Student: The target is a protease inhibitor I42 family protein from Cyanophyceae. Its sequence is: MSEITLTQADNGRTIDIWVGDRLDVNLRENPTTGFQWGIDQNNDEVLRVEGAEYISPTTSPIGGAGQRTFTFIGQQSGTAELRLKLWREWQGESSVVERFTVTIQVHD

The starting design, a 77-residue minibinder, is: DFEEEIYDIQRLGRRFLREARRGSRKAGEIADELLRFLKKLLKYAKDNGEDPEAIEFLSELIQFLSEWRRRHRRRRQ

Predicted starting complex, target first:
Amino acid sequence: MSEITLTQADNGRTIDIWVGDRLDVNLRENPTTGFQWGIDQNNDEVLRVEGAEYISPTTSPIGGAGQRTFTFIGQQSGTAELRLKLWREWQGESSVVERFTVTIQVHD
Amino acid sequence: DFEEEIYDIQRLGRRFLREARRGSRKAGEIADELLRFLKKLLKYAKDNGEDPEAIEFLSELIQFLSEWRRRHRRRRQ
């Protein structure tokens, strides 16, 4: 099992992982404005969602910025187009201000 | 602190949305709890000159929950 970490800089890339690998996606977030990252699209059979956690600026290793970390596990071989969006969920799609997309190829 | 309070509101707001989508009776209870907390926090934010964008967020969320609550009132019968 390997651990792979992505950030905003990886937006638009194709990433190769193996079944059982852990994938963390760390994105900057300032929740005081009401905007939070959410999953827009994923292939749950290929890439399983393990969790999503907010890490405040005072505990963030990047310093000065809060982060939302999504954790996934490579579940079975295949391709998952992972799409995340920064929005106010209660205001709907028109509130989306940023997107993050990567293609995950899971190998066995 | 103010940022931590916003985080707590966001967590409770996500729980509200889940329950509302299910049609759960808990959604109304959560909305009422949120409204009480939001109104106090909005007053605090205005009194202490917090970020105007955060104040706007709190105001809009209060409006949304208040409207939702009015539309989802039911007779007891």

What does the site look like?

Tutor: It includes the target's stretch from Pro31 to Gln36, with Tyr54 on one side and Arg88, Glu89, Trp90 and Gln91 on the other. The binder faces it with helices 1 and 3. All structures and outcomes here are computed predictions, plausible but unverified by measurement.

Student: How does binding shift, if at all, with A54S?

Tutor: It is predicted to shift upward. The binder's Ala54, on helix 3, simply rests against target Thr32. Serine adds a hydroxyl that hydrogen-bonds to that residue's backbone, which probably explains the gain. Binder Glu56 also forms a salt bridge with target Arg88. The mutation is kept.

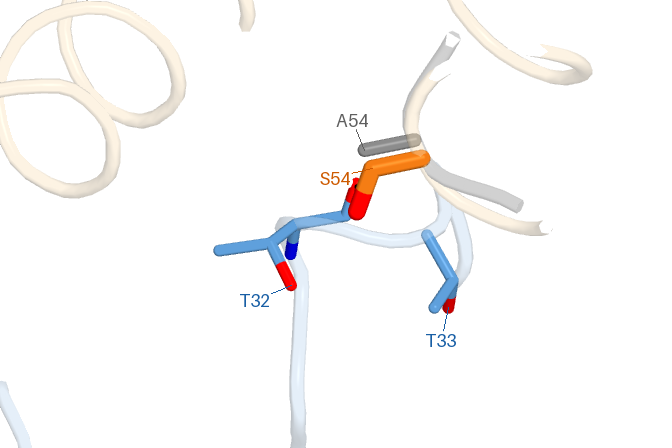
A54S beside target Thr32 and Thr33, with the old side chain gray, the new one orange and target residues blue. In every panel, a dashed line is a polar contact in that particular model; the text goes by what most predictions agree on, which may be fewer bonds.

Student: Does F57Y weaken or strengthen binding?

Tutor: It weakens predicted binding, so Phe57 stays. This helix 3 ring lies against the target's Thr33, Gly34, Arg88 and Trp90. Tyrosine keeps those neighbors and reaches Thr32, but binder Glu60 loses its contact with Trp90. The hydroxyl may disturb the local fit.

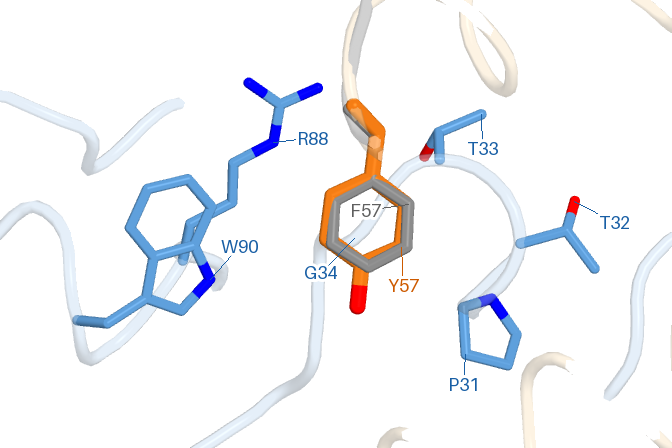
F57Y among target Thr32, Thr33, Gly34, Arg88 and Trp90.

Student: Is the Q10K variant a stronger or weaker binder than the best design so far?

Tutor: Far weaker, by prediction, and it is dropped. Gln10, on helix 1, hydrogen-bonds to the backbone of target Pro31 and touches Gln36. With lysine, the binder cannot be placed reliably. A longer, charged side chain probably substitutes poorly for the neutral amide.

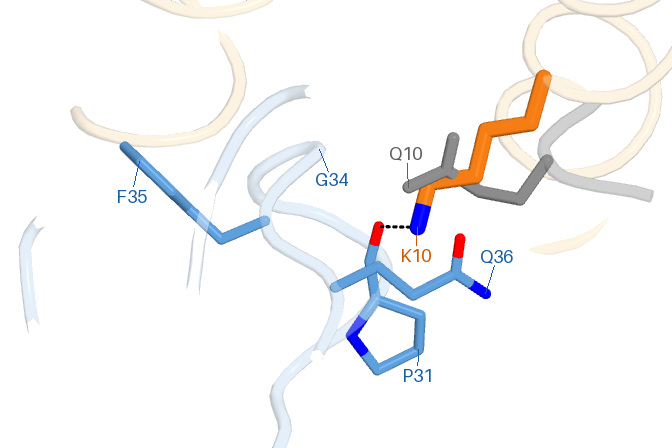
Q10K near target Pro31, Gly34, Phe35 and Gln36.

Student: Y7H: good idea or bad idea for binding?

Tutor: Neither, really. Modelled binding holds steady, and Tyr7 stays. Histidine preserves this helix 1 position's contacts with target Pro31 and Tyr54 but loses the hydrogen bond to Tyr54, suggesting that the bond adds little.

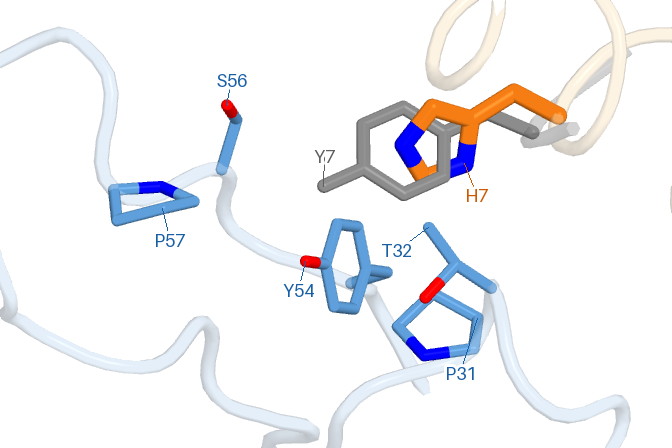
Y7H beside target Pro31 and Tyr54.

Student: Does binding shift with E53S and F57Y together?

Tutor: It shifts downward in the prediction, and the pair is set aside. Serine at binder position 53 touches target Thr33 as glutamate does, and tyrosine keeps phenylalanine's partners. Binder Glu60 again loses contact with target Trp90, as with F57Y alone, so the tyrosine may be responsible.

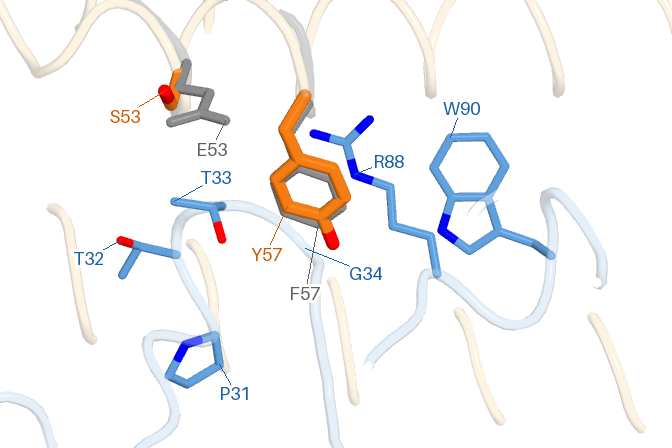
E53S and F57Y near target Thr33, Gly34, Arg88 and Trp90.

Student: Does F57M strengthen binding or weaken it?

Tutor: It greatly weakens predicted binding and is discarded. Phenylalanine spans the target's Thr33 and Trp90 patches, whereas methionine yields no dependable bound arrangement. A flexible chain probably cannot replace the broad, flat ring.

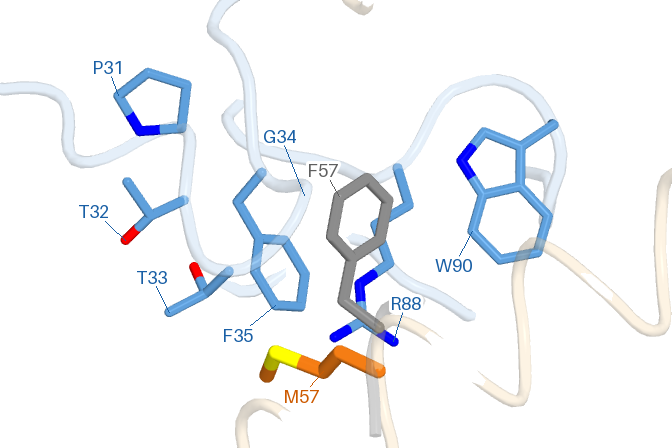
F57M laid onto the earlier design's pose, near target Thr33, Gly34, Arg88 and Trp90.

Student: Is the Q10R variant stronger or weaker than the best design so far?

Tutor: It is computed to be far weaker, so Gln10 stays. Glutamine's hydrogen bond to target Pro31 gives way to a complex too uncertain to interpret. As with lysine, length and positive charge seem unsuited to this spot.

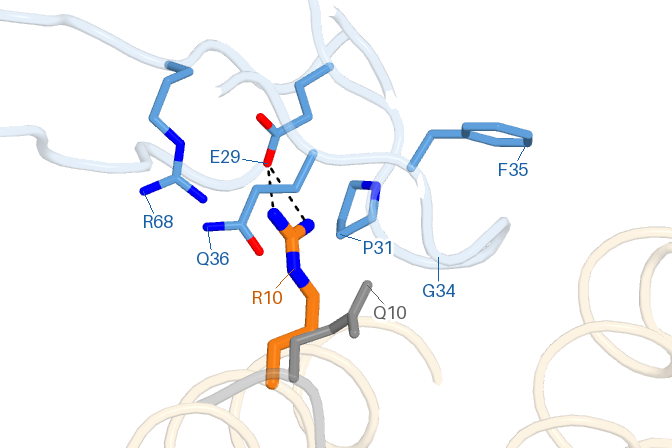
Q10R near target Glu29, Pro31, Gln36 and Arg68.

Student: Is E53T a good or bad idea for binding?

Tutor: Neither; expected affinity is about the same, and Glu53 remains. Both side chains lean from helix 3 against target Thr33, so that contact apparently needs no negative charge.

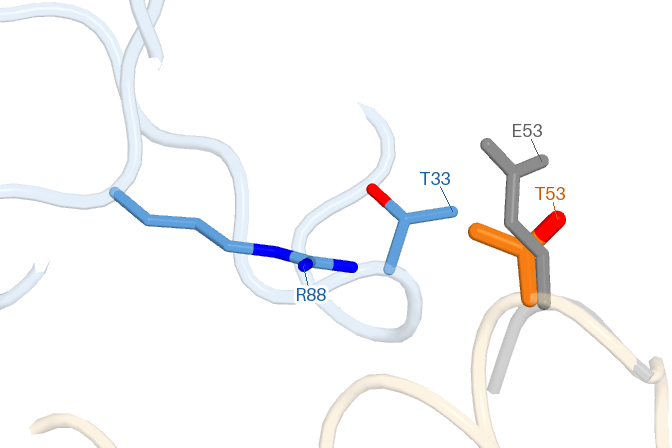
E53T beside target Thr33 and Arg88.

Student: Which way, if any, does E56I move binding?

Tutor: Downward, the model predicts. The binder's Glu56 forms a salt bridge with target Arg88, while uncharged isoleucine finds no lasting partner. Losing that charge pair is the likely cost, and glutamate stays.

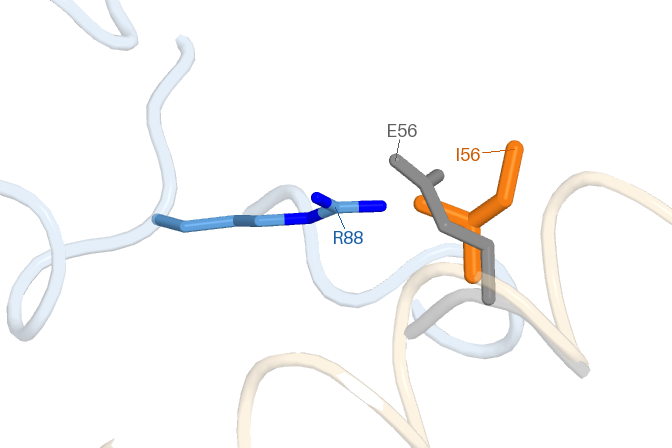
E56I beside target Arg88.

Student: Does Y7L weaken or strengthen binding?

Tutor: It strengthens predicted binding and is carried forward with A54S. Leucine gives up the hydrogen bond to target Tyr54 but still nestles against that ring and Pro31. Binder Glu3 now touches and hydrogen-bonds to Tyr54. The smaller, nonpolar side chain may preserve the packing while letting Glu3 approach.

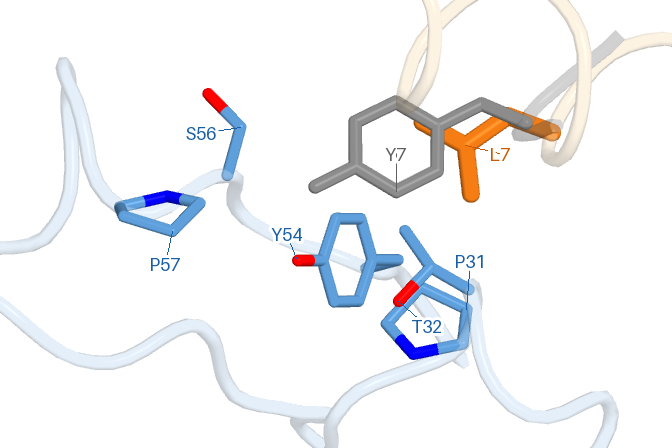
Y7L near target Pro31, Tyr54 and Ser56.

Student: Is the F57H variant stronger or weaker than the best design so far?

Tutor: Far weaker in the model, and it is dropped. Histidine touches target Thr33 and Phe35, with a backbone hydrogen bond to Arg88, but leaves Gly34 and Trp90. The whole binder shifts: its Phe2 and Tyr44 meet target Ile62, its Ile6 meets Pro31, and its Glu3 loses Thr32 and Tyr54. A smaller, more polar ring seems unable to anchor the earlier arrangement.

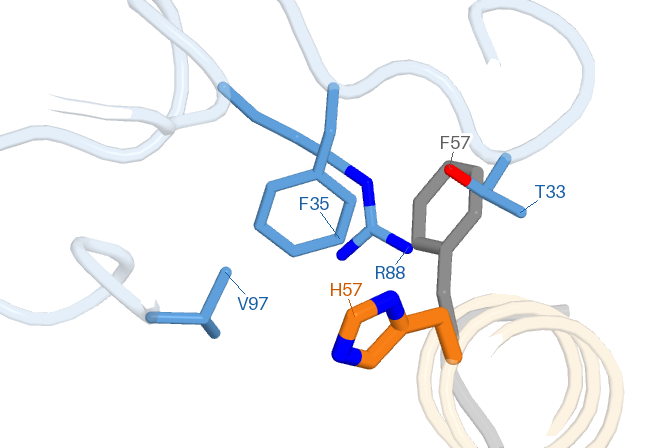
F57H with the old binder laid onto the new pose, near target Thr33, Phe35, Arg88 and Val97.

Student: Q10R with L61I: good idea or bad?

Tutor: Predicted binding drops sharply, so neither is kept. Arg10 forms a salt bridge with target Glu29, but loses glutamine's hydrogen bonds to Pro31 and Gln36 and sits near the target's like-charged Arg68. On helix 3, Ile61 lacks leucine's contact with target Trp90. The binder's Arg14 and Leu17 also let go of target Gln36 and Glu89, respectively. Q10R is very damaging alone in an earlier step, so the share due to L61I is unclear.

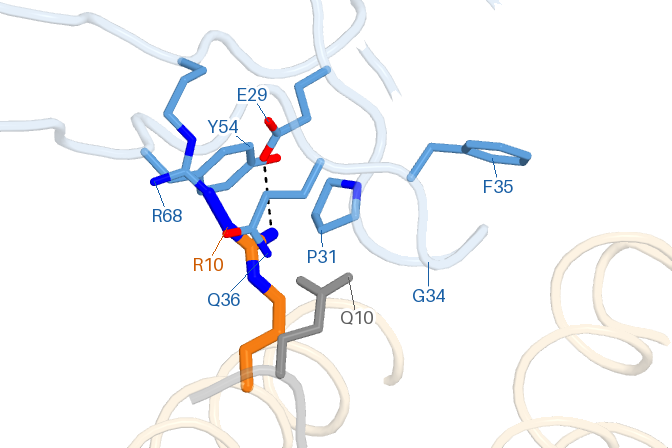
Q10R among target Glu29, Pro31, Gln36 and Arg68.

Student: How does binding shift, if at all, with L17Q and F57V?

Tutor: It is predicted to shift far downward, and both are discarded. Leu17, on helix 1, touches target Glu89 and Trp90, and Phe57 also meets Trp90. The variant has no trustworthy placement. Both mutations remove nonpolar surface, a plausible cause, but their effects cannot be separated.

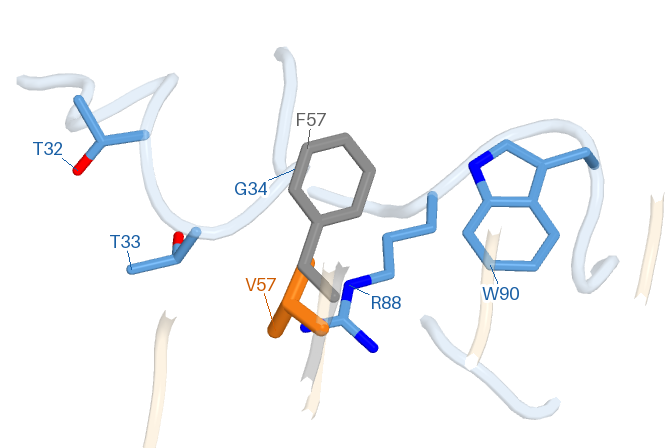
F57V laid onto the earlier design's pose, near target Thr33, Gly34, Arg88 and Trp90.

Student: Do D51A and F57Y together weaken or strengthen binding?

Tutor: They strengthen modelled binding, and both are kept. Binder position 51, in a loop, has no persistent target contact as aspartate or alanine. Tyr57 keeps phenylalanine's partners, and binder Ile6 gains a contact with target Pro31. These contacts don't readily explain the result. The earlier steps with F57Y lack both Ala51 and Leu7, so tyrosine's effect may depend on its surroundings, and neither mutation can take sole credit.

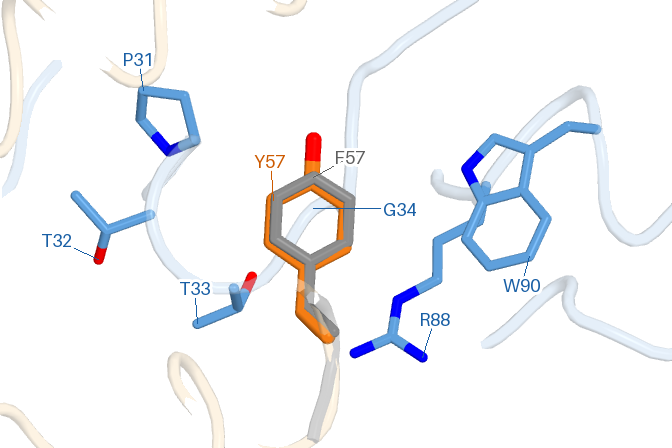
F57Y near target Pro31, Thr33, Gly34, Arg88 and Trp90.

Student: Is a variant with F2N and I6T stronger or weaker than the best design so far?

Tutor: Far weaker, as computed, and it is set aside. On helix 1, Phe2 and Ile6 cover target Thr32, with Ile6 also reaching Pro31. With smaller, polar replacements, the model cannot settle on a bound position. Lost hydrophobic contact is a likely reason, though either mutation could dominate.

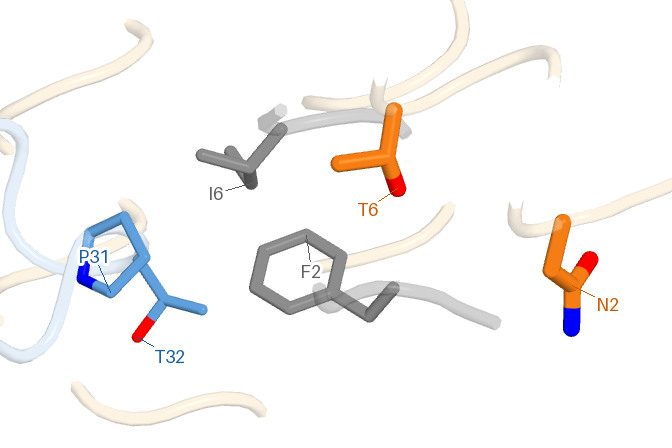
F2N and I6T laid onto the earlier design's pose, beside target Pro31 and Thr32.

Student: E29V: good or bad for binding?

Tutor: Neither; predicted binding holds steady, and the mutation is not adopted. The binder's Glu29 sits on helix 2, and neither it nor valine engages the target.

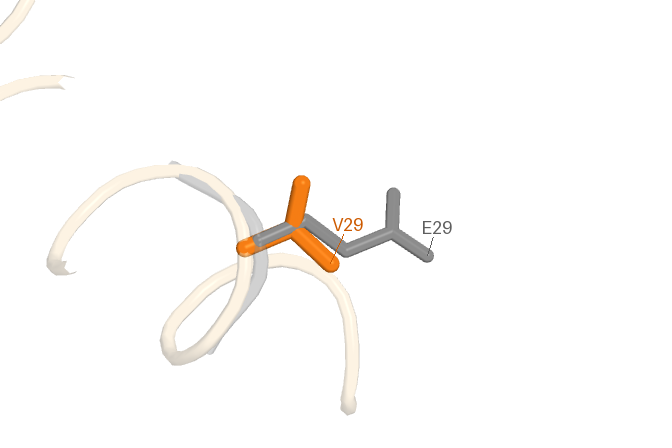
E29V, with no target residue close enough to be drawn.

Student: Which design is best overall?

Tutor: The one carrying Y7L, D51A, A54S and F57Y, which is predicted to bind far better than the start, with a confidently modelled interface. Its sequence is: DFEEEILDIQRLGRRFLREARRGSRKAGEIADELLRFLKKLLKYAKDNGEAPESIEYLSELIQFLSEWRRRHRRRRQ

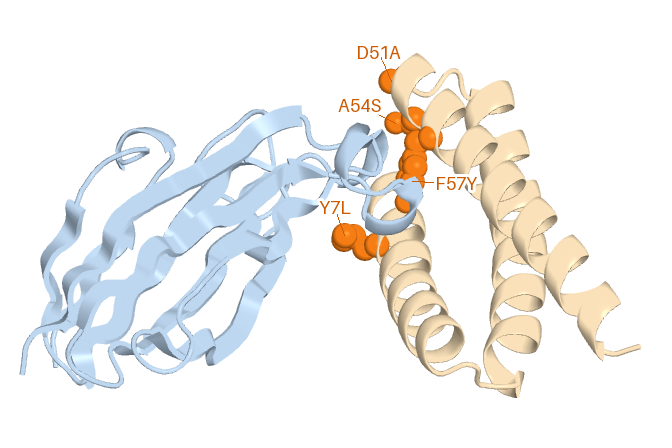
The final complex, with the target pale blue, the binder pale orange and side chains that differ from the start as orange spheres.

Student: So what does this target want from a binder?

Tutor: On helix 1, the predictions favor nonpolar Phe2, Ile6 and Leu7 around the target's Pro31, Thr32 and Tyr54, with binder Glu3 hydrogen-bonding to target Tyr54 and Ser56. At position 10 they favor glutamine's neutral amide, bonded to the target's Gln36 and Pro31 backbone.

On helix 3, they favor a small hydroxyl at 54 for target Thr32, and a large aromatic ring at 57 between target Thr33 and Trp90, either phenylalanine or, alongside Leu7 and Ala51, tyrosine. The binder's Leu61 and Phe64 further cover Trp90, its Glu56 and Glu60 pair with target Arg88, and its Arg21 pairs with target Glu89.

Binder positions 29 and 53 appear tolerant. The predictions disfavor long, positive side chains at 10, smaller or flexible replacements for the ring at 57, losing the acid at 56, and making 2 and 6 polar together.